Minibinder mutations against a Marinitoga response regulator

The target was a Marinitoga response regulator with a CheY-like receiver domain and an AraC-type DNA-binding domain; the sequence may cover only one domain.

Target: MPVTVLVVDDSKFDRIILKDMLENLGYMVVGEAENGKEAVKEYFKTMPDIVLMNLMMPVMNGIEAMTFILENDPSANIIVTSSSSEKKYVTEAIKNGAKDFLVIPIKEKKLIEAIENILSAK

Starting binder: MKIVLKLKGKTRKERRKRLRKFIAEYIDKFPSADSIIRFGTVLADRYENDEDITEEELEELIQ

In silico complex, binder last:
Amino acid sequence: MPVTVLVVDDSKFDRIILKDMLENLGYMVVGEAENGKEAVKEYFKTMPDIVLMNLMMPVMNGIEAMTFILENDPSANIIVTSSSSEKKYVTEAIKNGAKDFLVIPIKEKKLIEAIENILSAK
Amino acid sequence: MKIVLKLKGKTRKERRKRLRKFIAEYIDKFPSADSIIRFGTVLADRYENDEDITEEELEELIQ
């Protein structure tokens, strides 16, 4: 079965680009969310292998969503995405349990490497 | 008294299944990020201790 991915980003344009990239690589996008609350709902509904989680979102941000998900499923594999590579955001994401951090715009090679590294370590 | 999340006396596999369905079913009822965060923390605690959640307790969490 293909690797399943949940795409979480409040930008519809960024979600479209990322879905297209993922699908061309042979990953299956099983859900989308535009805020942290929807991300939690979609996560437990679809139980994806990988979550691509944007940090800064309305309603409920990516750190808050990641905290909920990991509290209730410690096995979750969350890659945080952000347009900012500032040290504090990278540090906070990793401290809260993210498996990796990718800077937007996401390079195809970096995405493959992040996903494969996470899944091979299991 | 009505149980809305039954965990006590269930297998590990069944408890995990019930937890994921419960979250997906009820999260839309929570009005704020703060209430959702409390929900997640309470759920994790109840799951760890094999404790059920009643309808009354759920209603209190939603407030």

All structures and binding effects here came from computation, not measurement.

Mutant 1. Given Ile37→Leu in the binder's second helix, the model expected greatly diminished binding. Ile37 had rested against target Glu64, and with leucine no reliable complex emerged. That contact hardly explained such a response to so conservative a mutation.

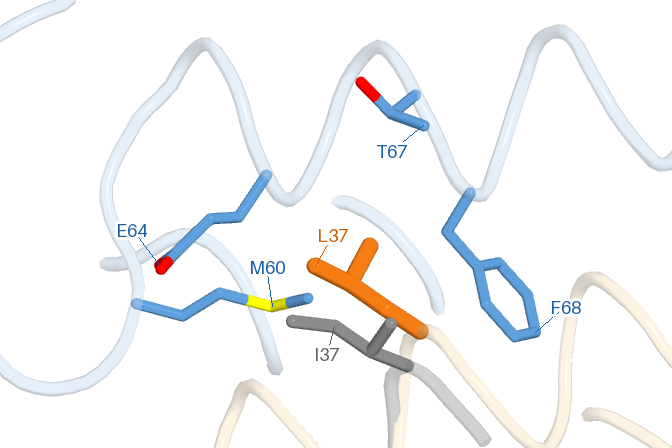
Ile37→Leu with target Met60, Glu64, Thr67 and Phe68, showing the old side chain in gray, the new in orange and target residues in blue. Throughout, dashed lines are the polar contacts of just the one model drawn; a bond that most other predictions lack is treated as absent in the text.

Mutant 2. With Arg16→Phe in the first helix, the binder was predicted to bind about as before. Its salt bridge to target Asp73 disappeared and it docked differently, with Phe16 against target Ile94, Lys99 and Asp100. The starting design remained the baseline.

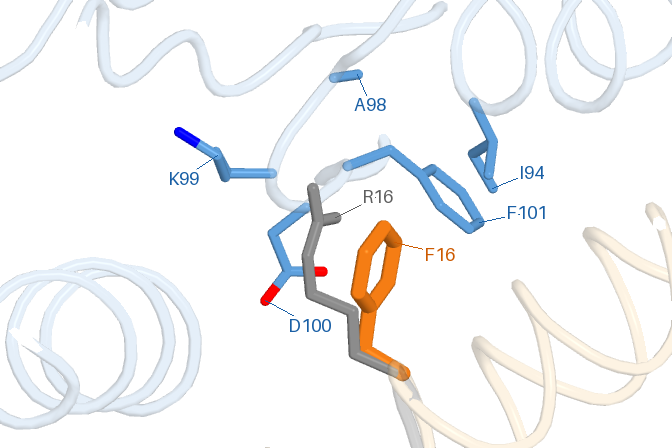
Arg16→Phe with target Ile94, Lys99 and Asp100, the old binder overlaid on the new pose.

Mutant 3. Gly40→Asn: a far worse predicted binder. This second-helix glycine had made a backbone hydrogen bond to target Asn72, whereas the mutant could not be placed with confidence. A side chain may have obstructed the helix's close approach.

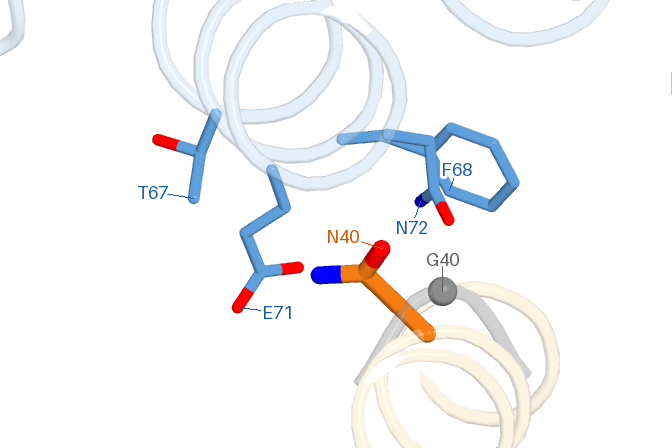
Gly40→Asn, overlaid on the earlier pose, with target Phe68, Glu71 and Asn72.

Mutant 4. Given Thr11→Ser + Thr41→Lys, binding was expected to improve. Loop position 11 had no lasting target contact either way. In the second helix, Thr41 had hydrogen-bonded to target Glu71, which the lysine only grazed. Charge attraction may have helped, but neither mutation was tested alone. Both entered the baseline.

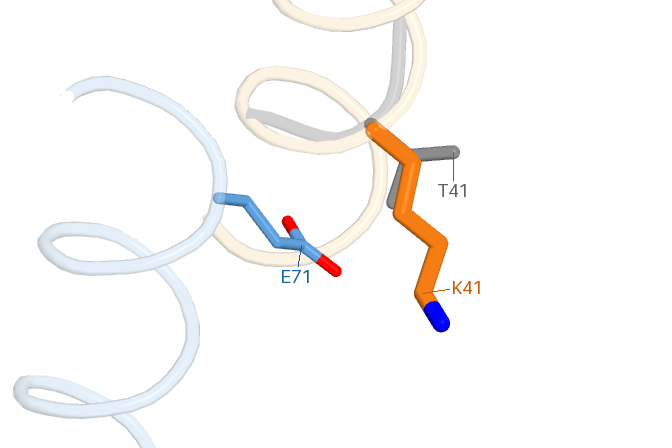
Thr41→Lys with target Glu71.

Mutant 5. Carrying Leu43→Met, the binder was predicted to bind more readily. The second-helix leucine had brushed target Phe68 and Asn72; methionine brushed only Asn72. Elsewhere, binder Ala24 gained packing against target Phe44, and binder Ile27 against target Lys37, suggesting that the first helix had settled better. This became the baseline.

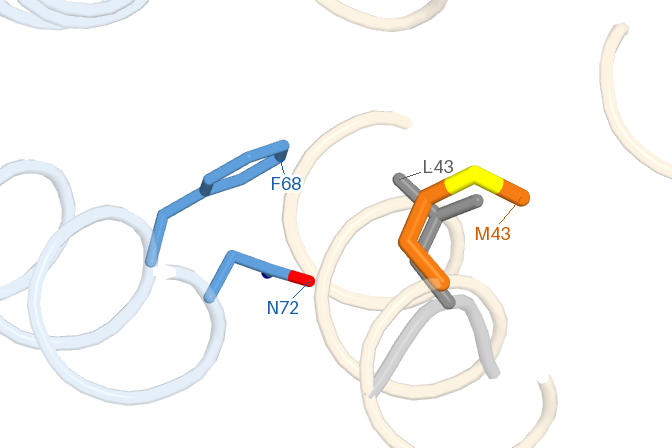
Leu43→Met with target Phe68 and Asn72.

Mutant 6. Asp28→Gln: much weaker predicted binding. At the end of the first helix, glutamine kept the backbone hydrogen bond to target Lys37 and the packing against target Lys41, but lost the salt bridge to the latter. Binder Ile27 newly reached target Phe68, yet the missing negative charge apparently mattered more.

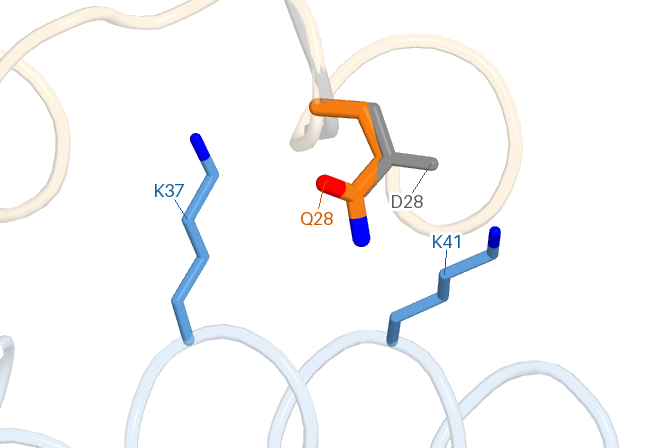
Asp28→Gln with target Lys37 and Lys41.

Mutant 7. Given Arg16→Phe on the current baseline, the model expected sharply diminished binding. Here arginine had hydrogen-bonded to the backbone of target Asn72, which the phenyl ring, lying against target Met47 and Asp73, could not do. Since the same mutation had been neutral earlier, any cost of losing arginine seemed to depend on context.

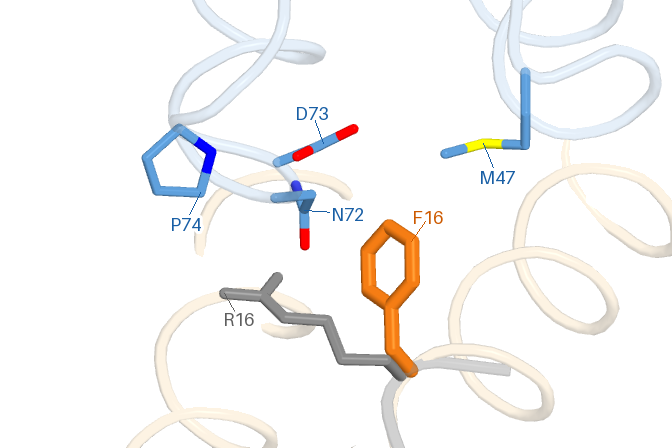
Arg16→Phe with target Met47, Asn72 and Asp73.

Mutant 8. With Ala24→Val, the binder was expected to engage the target more readily. In the first helix, alanine had touched target Phe44 and Lys45, and valine also reached target Lys41. Its extra methyl groups probably filled space between the ring and the hydrocarbon parts of the lysines. Although binder Asp28 lost its backbone hydrogen bond to target Lys37, valine joined the baseline.

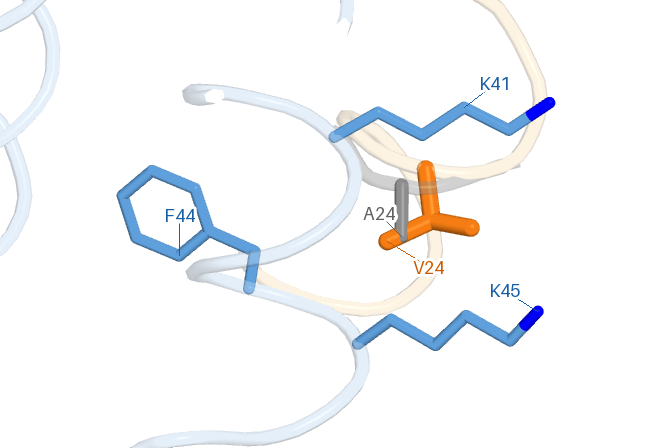
Ala24→Val with target Lys41, Phe44 and Lys45.

Mutant 9. Leu19→Ile + Ile27→Leu + Gly40→Ser + Ala44→Val: a far worse binder in prediction. Ile19 pressed closer to target Asn72, while Leu27, Ser40 and binder Met43 picked up target Phe68. Ser40 also hydrogen-bonded to target Glu71 and Asn72. However, position 44 lost its backbone hydrogen bond to Asn72, and binder Val24 left target Lys41. Added bulk at 40 and 44 may have displaced the helices, though no mutation could be singled out.

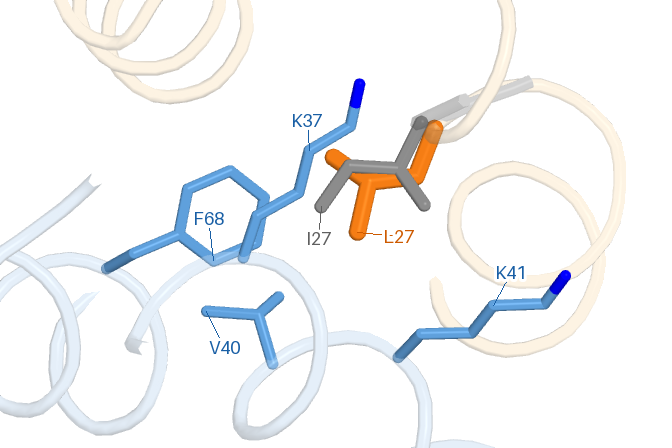
Ile27→Leu with target Lys37, Val40, Lys41 and Phe68.

Mutant 10. Given Ala33→Pro + Ile36→Met, early in the second helix, expected binding fell steeply. Proline, like alanine, only skimmed target Val59 and Glu64. Met36 kept target Lys37 and Met60 but lost Phe68, perhaps fitting less snugly than branched isoleucine. Binder Ile27 traded target Lys37 for Phe68, and binder Asp28 stopped packing against target Lys41.

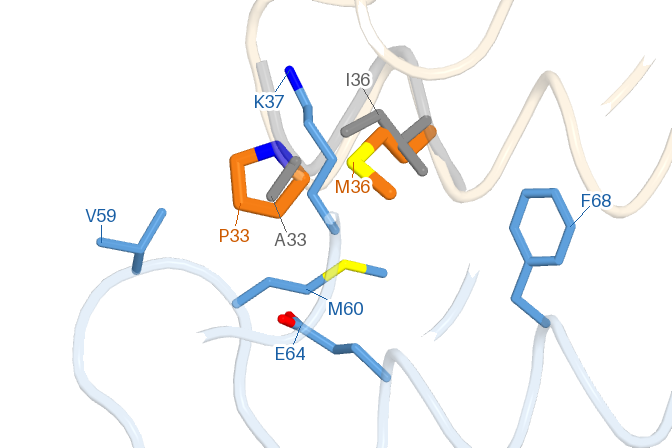
Ala33→Pro + Ile36→Met with target Lys37, Val59, Met60, Glu64 and Phe68.

Mutant 11. With Arg16→Tyr + Leu19→Ile + Val24→Ile + Phe39→Met, the binder was predicted to bind far less readily. Tyr16 packed against target Met47 and Asp73, replacing the Asp73 salt bridge with a hydrogen bond. Ile19 stayed marginal and Met39 still met target Phe68, but Ile24 missed target Lys41. Binder Lys41 lost the salt bridge it had by then formed with target Glu71, and binder Ala44 lost its backbone bond to target Asn72. The damage may have been cumulative.

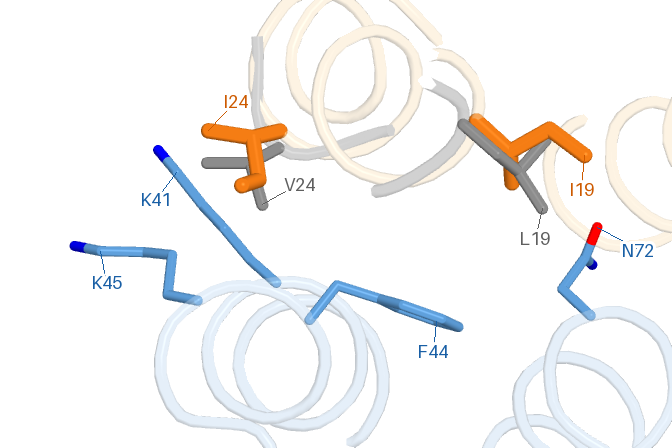
Leu19→Ile + Val24→Ile with target Lys41, Phe44, Lys45 and Asn72.

Mutant 12. Arg16→Phe, now alongside Val24: essentially no change in predicted binding. Packing against target Met47 and Asp73 replaced the Asp73 salt bridge. New hydrogen bonds involving backbone atoms, between binder Arg20 and target Lys45 and between binder Lys41 and target Glu71, may have compensated. The baseline kept arginine.

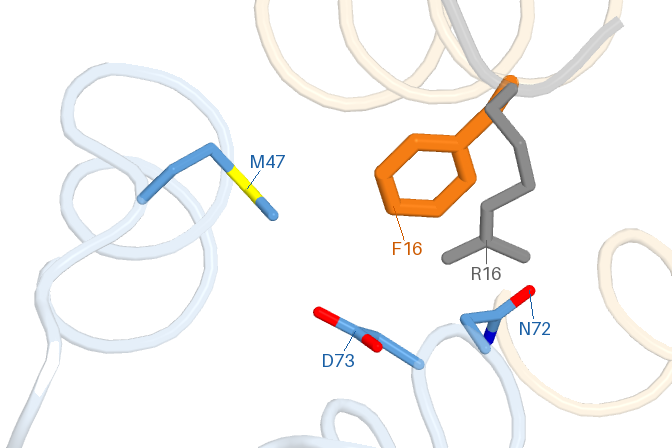
Arg16→Phe with target Met47, Asn72 and Asp73.

Mutant 13. Given Phe39→Leu in the second helix, the model expected diminished binding. Leucine still touched target Phe68, but binder Ile23 lost target Asn72 and binder Val24 lost target Lys41. The larger aromatic ring may have helped position the first helix. Binder Asp28 regained its backbone bond to target Lys37, evidently without making up the difference.

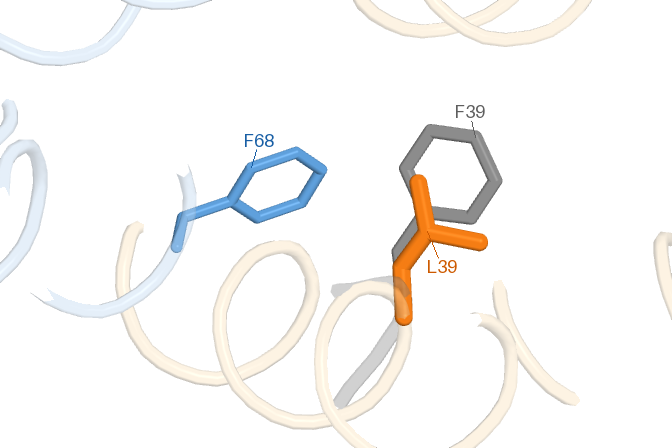
Phe39→Leu with target Phe68.

Mutant 14. Carrying Ile23→Pro + Lys41→Phe, the binder was expected to bind much less readily. Ile23 had nestled against target Phe44, Phe68 and Asn72, and binder Lys41 had paired with target Glu71. No dependable pose remained. Proline could have disrupted the first helix, while phenylalanine removed a complementary charge.

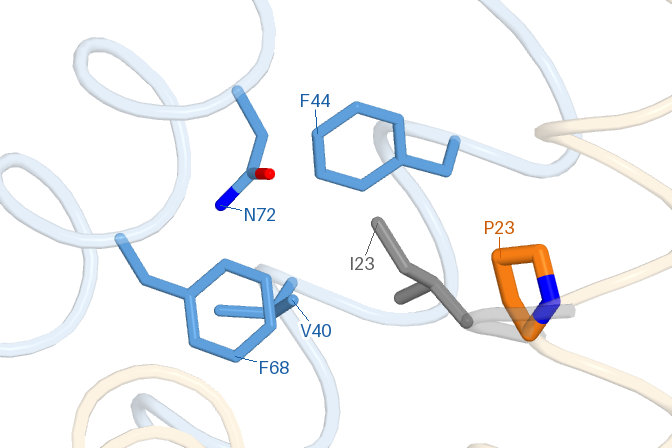
Ile23→Pro, overlaid on the earlier pose, with target Phe44, Phe68 and Asn72.

Mutant 15. Leu19→Met + Arg20→Ile + Val24→Met + Ala33→Glu: far poorer predicted binding. The model could not place the mutant reliably. Positions 19 and 33 had been peripheral, whereas Arg20 had lain against target Met47, and Val24 against target Lys41, Phe44 and Lys45. Glu33 also put an acid near target Glu64, so several causes were plausible.

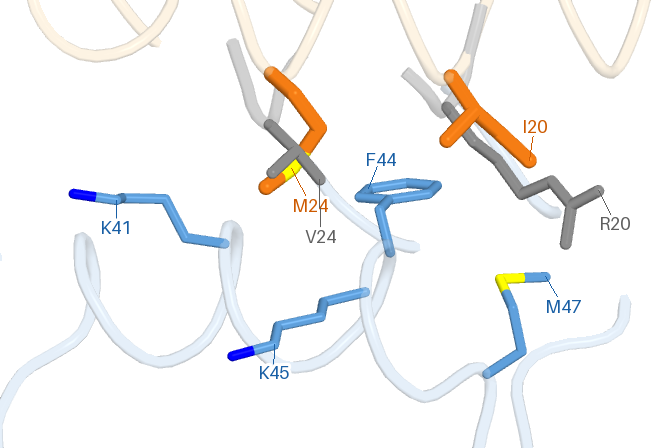
Arg20→Ile + Val24→Met with target Lys41, Phe44, Lys45 and Met47.

Mutant 16. Given Arg20→Tyr + Gly40→Tyr, binding was expected to be greatly diminished. Arg20 had contacted target Met47, and Gly40 had bonded to target Asn72; now no convincing complex formed. Crowding at position 40 would fit the asparagine and serine mutants, although Tyr20 may have contributed.

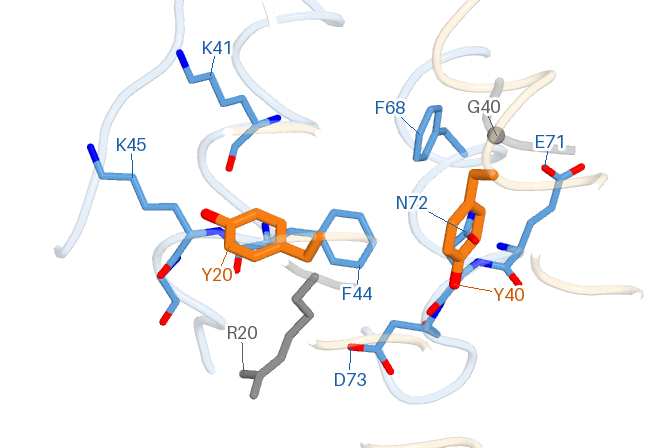
Arg20→Tyr + Gly40→Tyr, overlaid on the earlier pose, with target Phe44, Phe68, Glu71 and Asn72.

Mutant 17. With Leu19→Asp + Ile23→Arg + Ile37→Leu + Met43→Ser, the binder was predicted to bind far less readily. It docked differently, with Arg23 against target Ile94 and Leu37 against target Val90 and Phe101. Asp19 and Ser43 had no lasting contacts. Replacing hydrophobic residues with polar ones probably spoiled the face that had covered target Phe44 and Phe68.

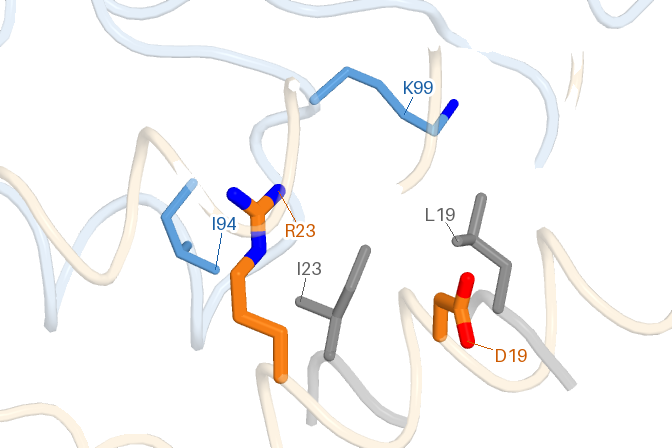
Leu19→Asp + Ile23→Arg with target Ile94 and Lys99, the old binder overlaid on the new pose.

Mutant 18. Asp34→Pro + Ile37→Leu + Met43→Leu + Arg46→Lys: a better predicted binder. Leu37 extended isoleucine's contact with target Glu64 to Met60 and Thr67, and the restored Leu43 grazed target Phe68 and Asn72. Positions 34 and 46 stayed off the interface, though proline may have steadied the start of the second helix. Leu37 alone had fared badly in the starting design, so the gain could be credited only to the combination. All four were kept.

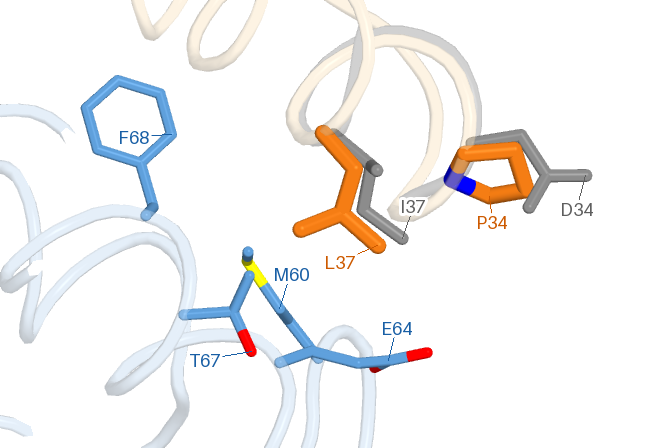
Asp34→Pro + Ile37→Leu with target Met60, Glu64, Thr67 and Phe68.

Mutant 18 was the best design overall, with a confidently modelled interface and far better predicted binding than the start. It carried Thr11→Ser + Ala24→Val + Asp34→Pro + Ile37→Leu + Thr41→Lys + Arg46→Lys.

Final binder: MKIVLKLKGKSRKERRKRLRKFIVEYIDKFPSAPSILRFGKVLADKYENDEDITEEELEELIQ

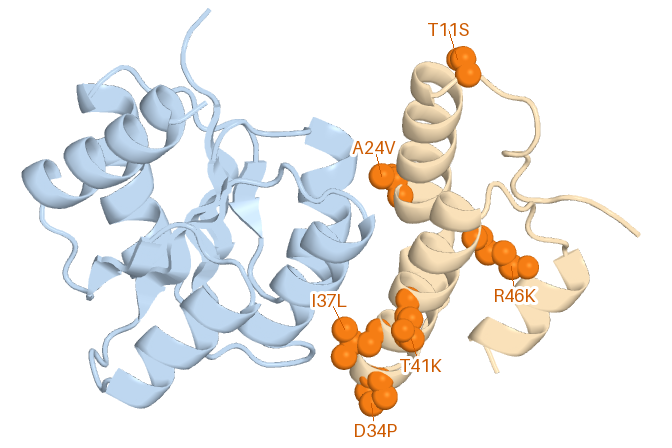
The final complex, with the target pale blue, the binder pale orange and side chains that differ from the start as orange spheres.

The predictions favored a hydrophobic binder face over target Phe44 and Phe68 and their neighbors: branched Ile23, Val24, Ile27 and Ile36, plus aromatic Phe39. Binder Leu37 suited target Met60, Glu64 and Thr67, but was favorable only in the final combination. Small Gly40 and Ala44 appeared to let the binder's backbone reach target Asn72.

Around this core, the model preferred an acidic binder Asp28 opposite target Lys41. It accepted binder Lys41 near target Glu71, though that salt bridge was not a steady feature of the final complex. Binder Arg16 and Arg20 hydrogen-bonded to the target backbone, and phenylalanine at 16 never improved on arginine. The clearest things to avoid were neutralizing Asp28, enlarging Gly40 and replacing Phe39 with leucine; proline or charge at 23 also fared badly, although each was tested only alongside other mutations.